# Reading a minibinder interface on NLPA lipoprotein

The surface covered on this target, an NLPA lipoprotein from the Terrabacteria group, spans part of a helix, neighbouring strands and several loops. A 75-residue minibinder meets it mainly through its first helix and second strand.

Target sequence: MRYSPPPTALATLALSLTALLAGCDSKTTETTVTSAASTASAADSQSSSQASSSQASSTAATAAAPSSGESVTLRVGATPVPAGELLEFVKPQLAKEGINLEITEFTDYVTPNTALGEGSLDANLFQHQPYLDSFQADRPLNIVPVRPVYLPPLGLYSEKVKALADLPDGATIAVPNDPSNEARALKLLEQGQLLTLKPGAAANAGLEAIESNPRGFKFLELEAAQLPRSLADTDASIVNANYALEVGLNPSRDAILHEEKDSPYVNVLATTGNRADDPNIARLADALTTPQVRDWLLQKYGGSVIPAF

Starting binder: MKYFIYVGDKLLIELKVKAKSMAEFMRNYTQFLYRMSVEKYGFDNLDFYVIDENGNEYSFEEFIELLEELEEEAR

Predicted complex (target, then binder):
């Protein structure tokens, strides 16, 4: 199946047990793994007690619901679209299983993680794994992913041109300024053949990773939440899907360039490491990844938001 | 332990396993990436593999088996 490994791989042996590496890996070796922020809807959902109890283990999700005499509240942070809407969609089903979601909406990419880390939330859904890794390299909070849920494609949008070929030389392009989404944005531009990146560019590399920029684009680095407004003042802007959807832009319909379905920037349900084995978190993860959710995501967002299950 | 998921010469993602409890997450993620790669490239043309930080290489099937073993150990 495999013909030539590109790296130094020696097809020597699989480990039976990985070194449970504390993720103290530093920096640049996380090629392409950075946590770009997810889009999510935050909703006001406050929890009572521990999200960490009960039995819905990942292996079995089929395990008994906590059942009728007892209920648990899970406080879940999300950006509004699509994550908050998805959480609202599954909320009635979880309530029947004894899990009451309290959904809190956030408009930024930082606060859902700090709220989770300080115990104001039991989980969040707003970010992809590379963003989480980059965030925790700078601010470790012992947050771990639980389940991949959906792929929200990054897009390039313009109020000035309708096609990628119509961008002028020297165009100003706004990009996200957080490490994972800036690197992600540059990869999107390379996918569009607008620039090339240095071989082996780090997963969190910024503008210094550009090898060639033959059209002379100028980059404006902005906080992701500000990118929709920058459309009025730039030739184009790369906008994360949650922010694009909130202002009525759809990646498939409106982007002049967007990520393909094989993008690895998948949004994940996350919790704290001490809750990684919490059956109620596992039940939430299972509820978010059913065939009914898959169909709902595809229908609700016209195929722009890709189920990652 | 770090794992690097490739299609051909393209690195899709680097994943860090910090605890055995992450094995199920890793399996779900890898399965999704594999499915999307099959959809894009077709099964017969797919060069999907995983390399760990020590240079050991796994096919998709071998990596899933490794993760399933870790999931059993995490129970």
């Amino acid at each position: 199946m495999r013909y030539s490994p590109p790296p130094t791989a020696l097809a020597t042996l699989a480990l039976s047990l990985t070194a449970l590496l504390a993720g103290c890996d530093s920096k640049t070796t996380e090629t392409t793994v950075t946590s770009a922020a997810s889009t999510a809807s935050a909703a006001d959902s406050q929890s009572s007690s521990q999200a960490s109890s009960s039995q819905a283990s990942s292996t079995a999700a089929t395990a008994a619901a906590p059942s009728s005499g007892e209920s648990v509240t899970l406080r879940v942070g999300a950006t509004p679209v699509p994550a908050g809407e998805l959480l609202e969609f599954v909320k009635p089903q979880l309530a029947k299983e004894g899990i009451n979601l309290e959904i809190t909406e956030f408009t930024d990419y930082v606060t859902p993680n700090t709220a989770l880390g300080e115990g104001s939330l039991d989980a969040n859904l707003f970010q992809h794994q590379p963003y989480l890794d980059s965030f925790q390299a700078d601010r470790p909070l012992n947050i771990v992913p639980v389940r991949p849920v959906y792929l929200p494609p990054l897009g390039l949008y313009s109020e000035k041109v309708k096609a990628l070929a119509d961008l002028p030389d020297g165009a100003t392009i706004a990009v996200p300024n957080d490490p994972s989404n800036e690197a992600r944005a540059l990869k999107l531009l390379e996918q569009g053949q607008l620039l090339t990146l240095k071989p082996g560019a780090a997963a969190n590399a910024g503008l210094e990773a550009i090898e060639s920029n033959p059209r002379g684009f100028k980059f404006l680095e902005l906080e992701a939440a500000q990118l929709p407004r920058s459309l009025a003042d730039t030739d184009a802007s790369i906008v994360n899907a949650n922010y694009a959807l909130e202002v009525g832009l759809n990646p498939s319909r409106d982007a002049i360039l967007h990520e393909e379905k094989d993008s690895p920037y998948v949004n994940v349900l996350a919790t704290t490491g001490n809750r990684a084995d919490d059956p109620n978190i596992a039940r939430l993860a299972d509820a978010l990844t059913t065939p009914q959710v898959r169909d709902w995501l595809l229908q609700k967002y016209g195929g722009s938001v890709i189920p990652a299950f | 332990m770090k794992y690097f998921i490739y299609v051909g010469d393209k690195l899709l993602i680097e994943l860090k396993v910090k605890a055995k409890s992450m094995a199920e997450f890793m399996r779900n993620y890898t399965q999704f990436l594999y499915r999307m790669s099959v959809e894009k490239y077709g099964f017969d043309n797919l060069d999907f593999y995983v390399i760990d930080e020590n240079g050991n290489e796994y096919s998709f099937e071998e990596f899933i088996e490794l993760l399933e073993e870790l999931e059993e150990e995490a129970r």

All structures and binding effects here are computed estimates that only experiments could confirm. Each variant changes the binder and is compared with the template, the best design so far.

## F25L + Y41N

What happens when two aromatic residues in the first helix become smaller?

Prediction: The pair is predicted to weaken binding severely. In the template, F25 nestles among target Q129, P145, V146, R147, P148 and V268, while Y41 only grazes target D262. The variant has no reliable bound arrangement. Leucine may fill the F25 site poorly, although neither change is tested alone.

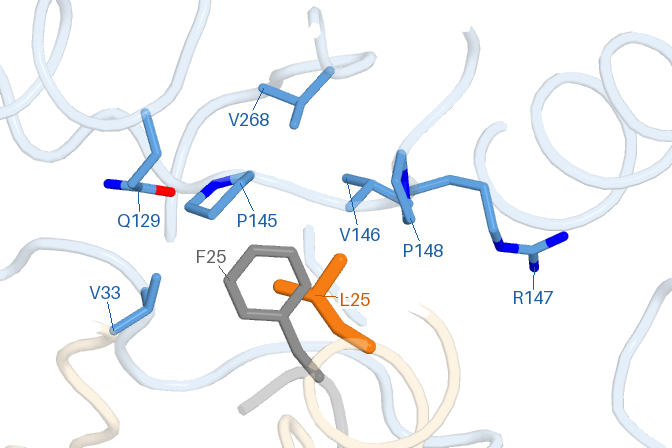
F25L near target Q129, P145, R147, P148 and V268, with the old side chain gray, the new one orange and target residues blue. Dashes in these pictures mark polar contacts in a single prediction; only those that persist from model to model count as bonds in the text.

## K16P

How does proline fare in the second strand?

Prediction: Predicted affinity rises, and this variant becomes the template. K16 has no lasting target contact, whereas P16 rests against target Q129 as the binder shifts. The compact ring may suit this helical surface better than a flexible, charged chain.

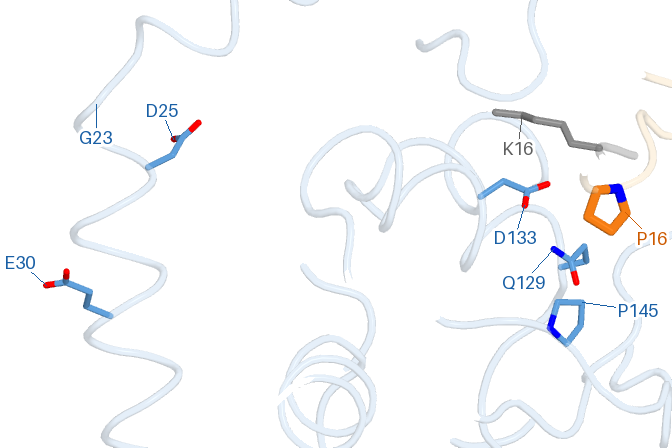
K16P near target Q129, D133 and P145.

## E57F

Does an aromatic ring in the fourth strand make a difference?

Prediction: The change is predicted to be tolerated, and the template stays. In this comparison, neither E57 nor F57 holds a target contact. The binder moves and P16 reaches target D133, without a net gain.

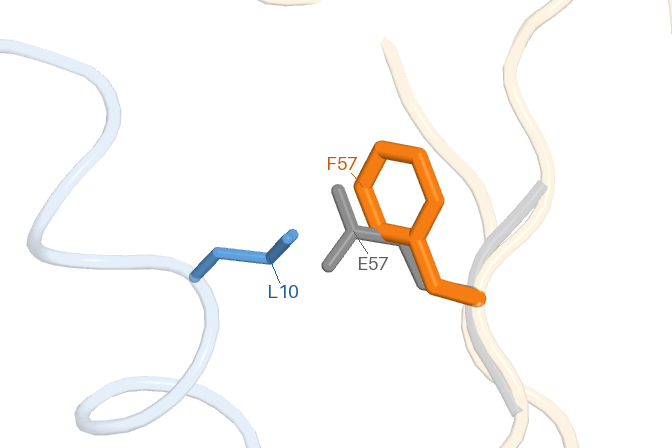
E57F near target L10, with the old binder overlaid on the new pose.

## I13F + Y29D

What follows from a ring in the second strand and an acid in the first helix?

Prediction: Predicted affinity falls sharply. Template I13 lies against target P130 and P264. Y29 touches target Q129 and V266 and hydrogen-bonds to the backbone of target P264. The variant cannot be placed with confidence. Crowding at 13 or a charge in the largely nonpolar site at 29 could be responsible.

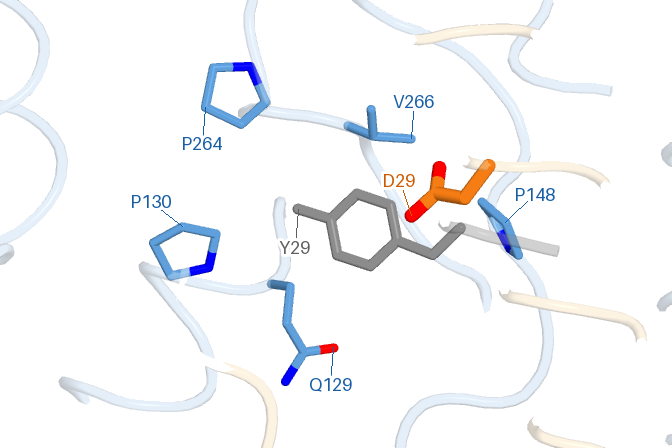
Y29D near target Q129, P264 and V266, with the variant overlaid on the template's pose.

## Y29A

What if this tyrosine alone becomes alanine?

Prediction: This is predicted to be highly damaging. The contacts with target Q129, P264 and V266 disappear, and A29 merely brushes target P148 in a shifted pose. Tyrosine evidently matters, though removing ring and hydroxyl together cannot separate their roles.

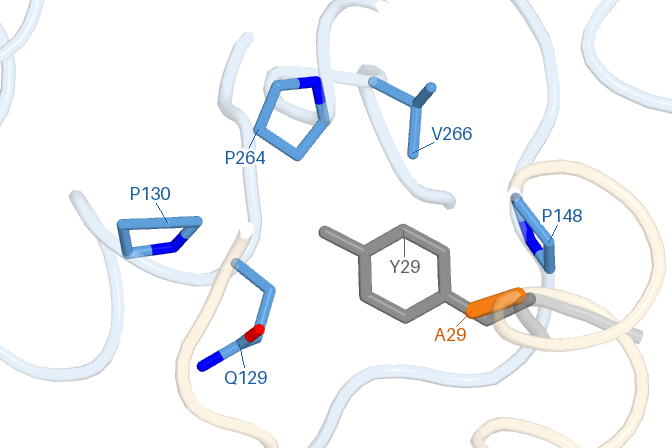
Y29A near target Q129, P148, P264 and V266.

## L11W + M36E

How do a larger strand residue and an acidic helix residue combine?

Prediction: Together they are predicted to weaken binding. Unlike L11, W11 reaches the target, at K187 and A203. E36 keeps methionine's contacts with target K261 and D262 but brings a negative charge beside the aspartate. Repulsion or the accompanying shift may outweigh the added contact.

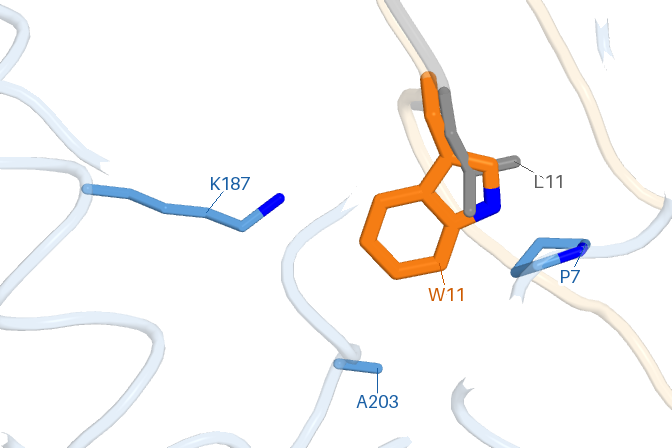
L11W near target K187 and A203.

## E24I + F32W

Does the first helix benefit from isoleucine and tryptophan?

Prediction: Predicted affinity falls. I24 loses the salt bridge between E24 and target R147. F32 sits against target V266, I306 and A308; W32 gives up I306 while gaining a hydrogen bond to the backbone of target P307. Either loss could contribute.

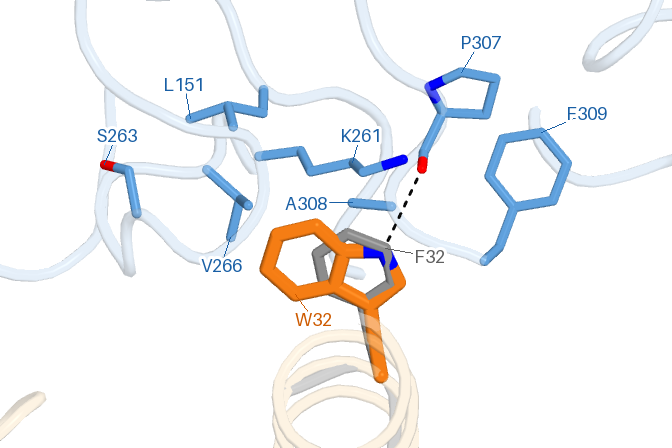
F32W near target V266, P307 and A308, with the old binder overlaid on the new pose.

## Y49R

What does a positive charge do in the third strand?

Prediction: Predicted affinity holds roughly level, so the template stays. Neither tyrosine nor arginine engages the target consistently here, which may explain the indifference.

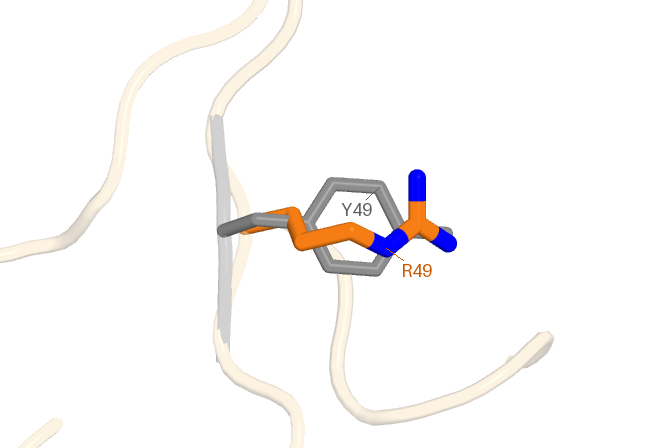
Y49R with the old binder overlaid on the new pose and no target residue near enough to draw.

## S21N

Does a larger polar side chain matter early in the first helix?

Prediction: Asparagine is predicted to be tolerated, but is not kept. S21 only skims target A276 and D277, and N21 has no persistent contact, so little appears to be lost.

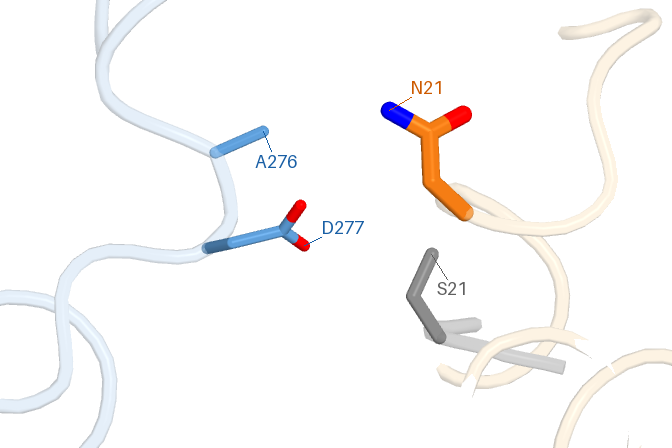
S21N near target A276 and D277.

## S21H + F32L

What about histidine at that position, with leucine farther along the helix?

Prediction: The combination is predicted to be damaging. H21 settles against target A276, while L32 keeps target V266 and A308 but loses I306. Both replacements of F32 lose that contact, suggesting that phenylalanine's shape fits best, although each comes with a second change.

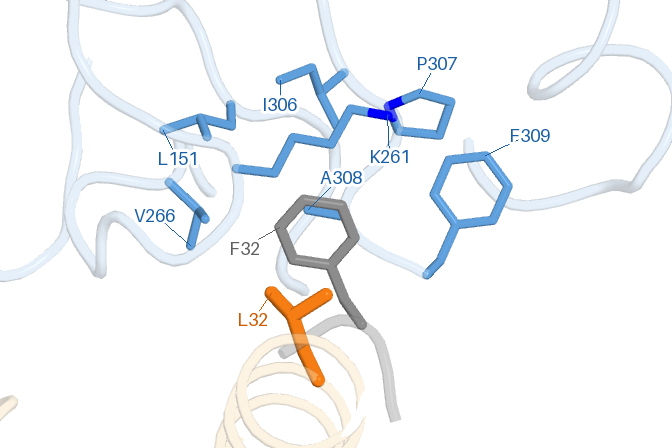
F32L near target V266, I306 and A308.

## R35Y

Can tyrosine stand in for this helix arginine?

Prediction: Predicted affinity drops steeply. Template R35 hydrogen-bonds to the backbone of F309, the target's last residue. With Y35, no dependable pose emerges, so the contacts cannot establish the cause.

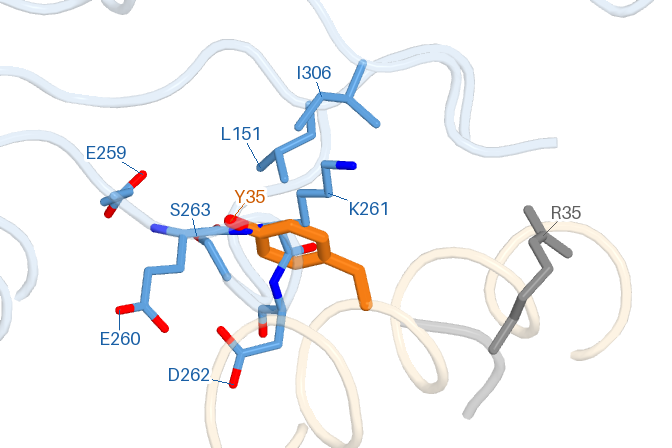
R35Y near target L151, E260, K261 and I306, with the variant overlaid on the template's pose.

## Y29F + D47E

What comes of removing a hydroxyl and lengthening a loop acid?

Prediction: The pair is predicted to be tolerated, leaving the template in place. F29 retains target V266 but loses Q129 and the hydrogen bond to P264. E47 lacks the salt bridge that D47 makes with target R2. Set beside Y29A, this suggests that the ring matters more than the hydroxyl.

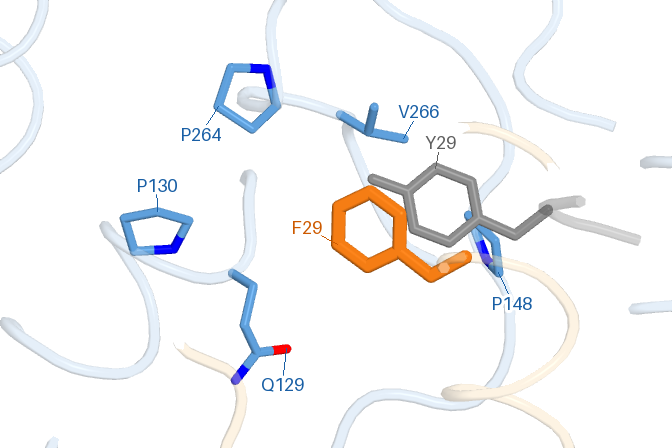
Y29F near target Q129, P264 and V266.

## E24K + R35E

How does the first helix respond to two charge reversals?

Prediction: Predicted affinity barely moves, and neither change is kept. K24 replaces the salt bridge to target R147 with a like-charge encounter, and E35 loses the bond to target F309. The contacts do not explain this tolerance. It does suggest that R35Y suffers from something beyond a lost hydrogen bond, perhaps its bulky ring.

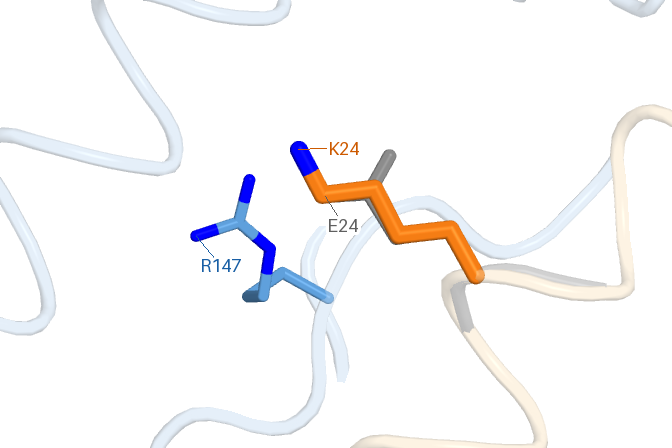
E24K near target R147, with the old binder overlaid on the new pose.

## V17M + M36Q

What happens with methionine in the second strand and glutamine in the helix?

Prediction: The pair is predicted to strengthen binding and becomes the template. Neither V17 nor M17 contacts the target steadily. Q36 stays against target D262 and, unlike methionine, hydrogen-bonds to the backbone of target K261. As the binder shifts, L15 meets target Q129 and P16 meets target D133. A neutral amide plausibly suits this charged loop, but neither change is isolated.

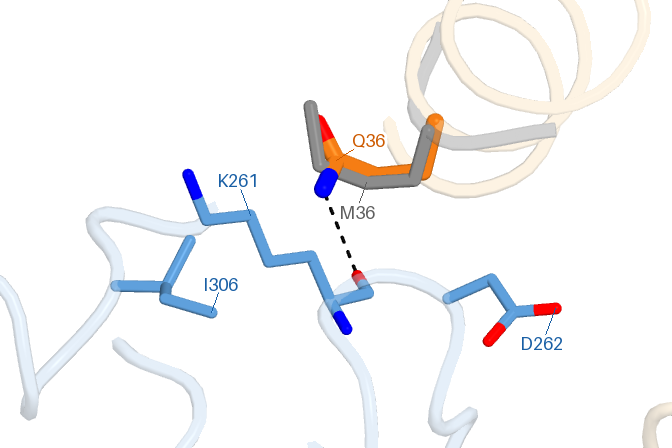
M36Q near target K261, D262 and I306.

## N28V + I51F

Do valine in the helix and phenylalanine in the third strand suit this template?

Prediction: They are predicted to weaken binding greatly. V28 loses the contact between N28 and target P148, while F51 touches target L10, which I51 does not. The shifted binder also loses the L15 and P16 contacts and the Q36 hydrogen bond. Either change might drive this rearrangement.

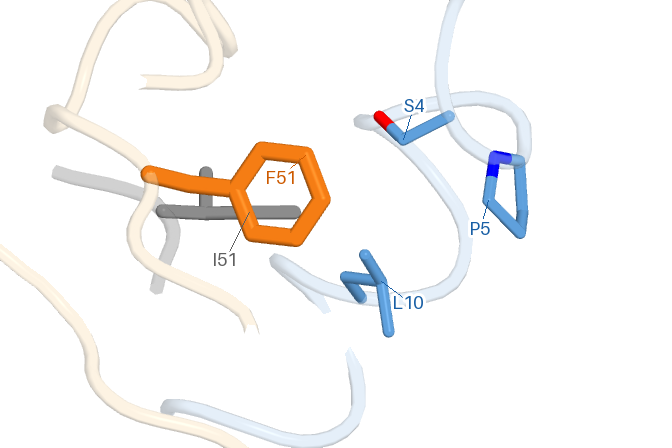
I51F near target S4, P5 and L10, with the old binder overlaid on the new pose.

## The resulting design

The best design carries K16P + V17M + M36Q. Its modelled interface is confident, and its predicted affinity is far above that of the start.

Final binder: MKYFIYVGDKLLIELPMKAKSMAEFMRNYTQFLYRQSVEKYGFDNLDFYVIDENGNEYSFEEFIELLEELEEEAR

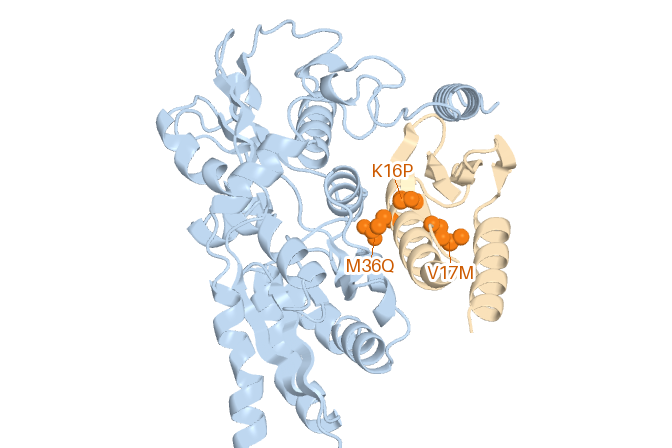
The final complex, with the target pale blue, the binder pale orange and side chains that differ from the start as orange spheres.

## What this target wants

The predictions favor an aromatic core on the binder's first helix: F25 against target P145 to P148 and V268, tyrosine or phenylalanine at 29 against target V266, and F32 against target V266, I306 and A308. The clearest evidence is for position 29, since 25 and 32 change only in pairs.

Around this core, they favor proline at 16 beside the target's Q129 and D133 helix, and neutral glutamine at 36, accompanied by M17, beside target K261 and D262. I13 and N28 are worth retaining for their contacts with target prolines. The salt bridges from binder positions 24 and 47 appear less critical.

The predictions argue against alanine at 29 and tyrosine at 35 and, less certainly, against acids at 29 or 36 and resizing F25 or F32. Large side chains at 11, 21 and 51 reach new target residues, but those variants all lose predicted affinity, so an added contact must be weighed against the fit of the whole interface.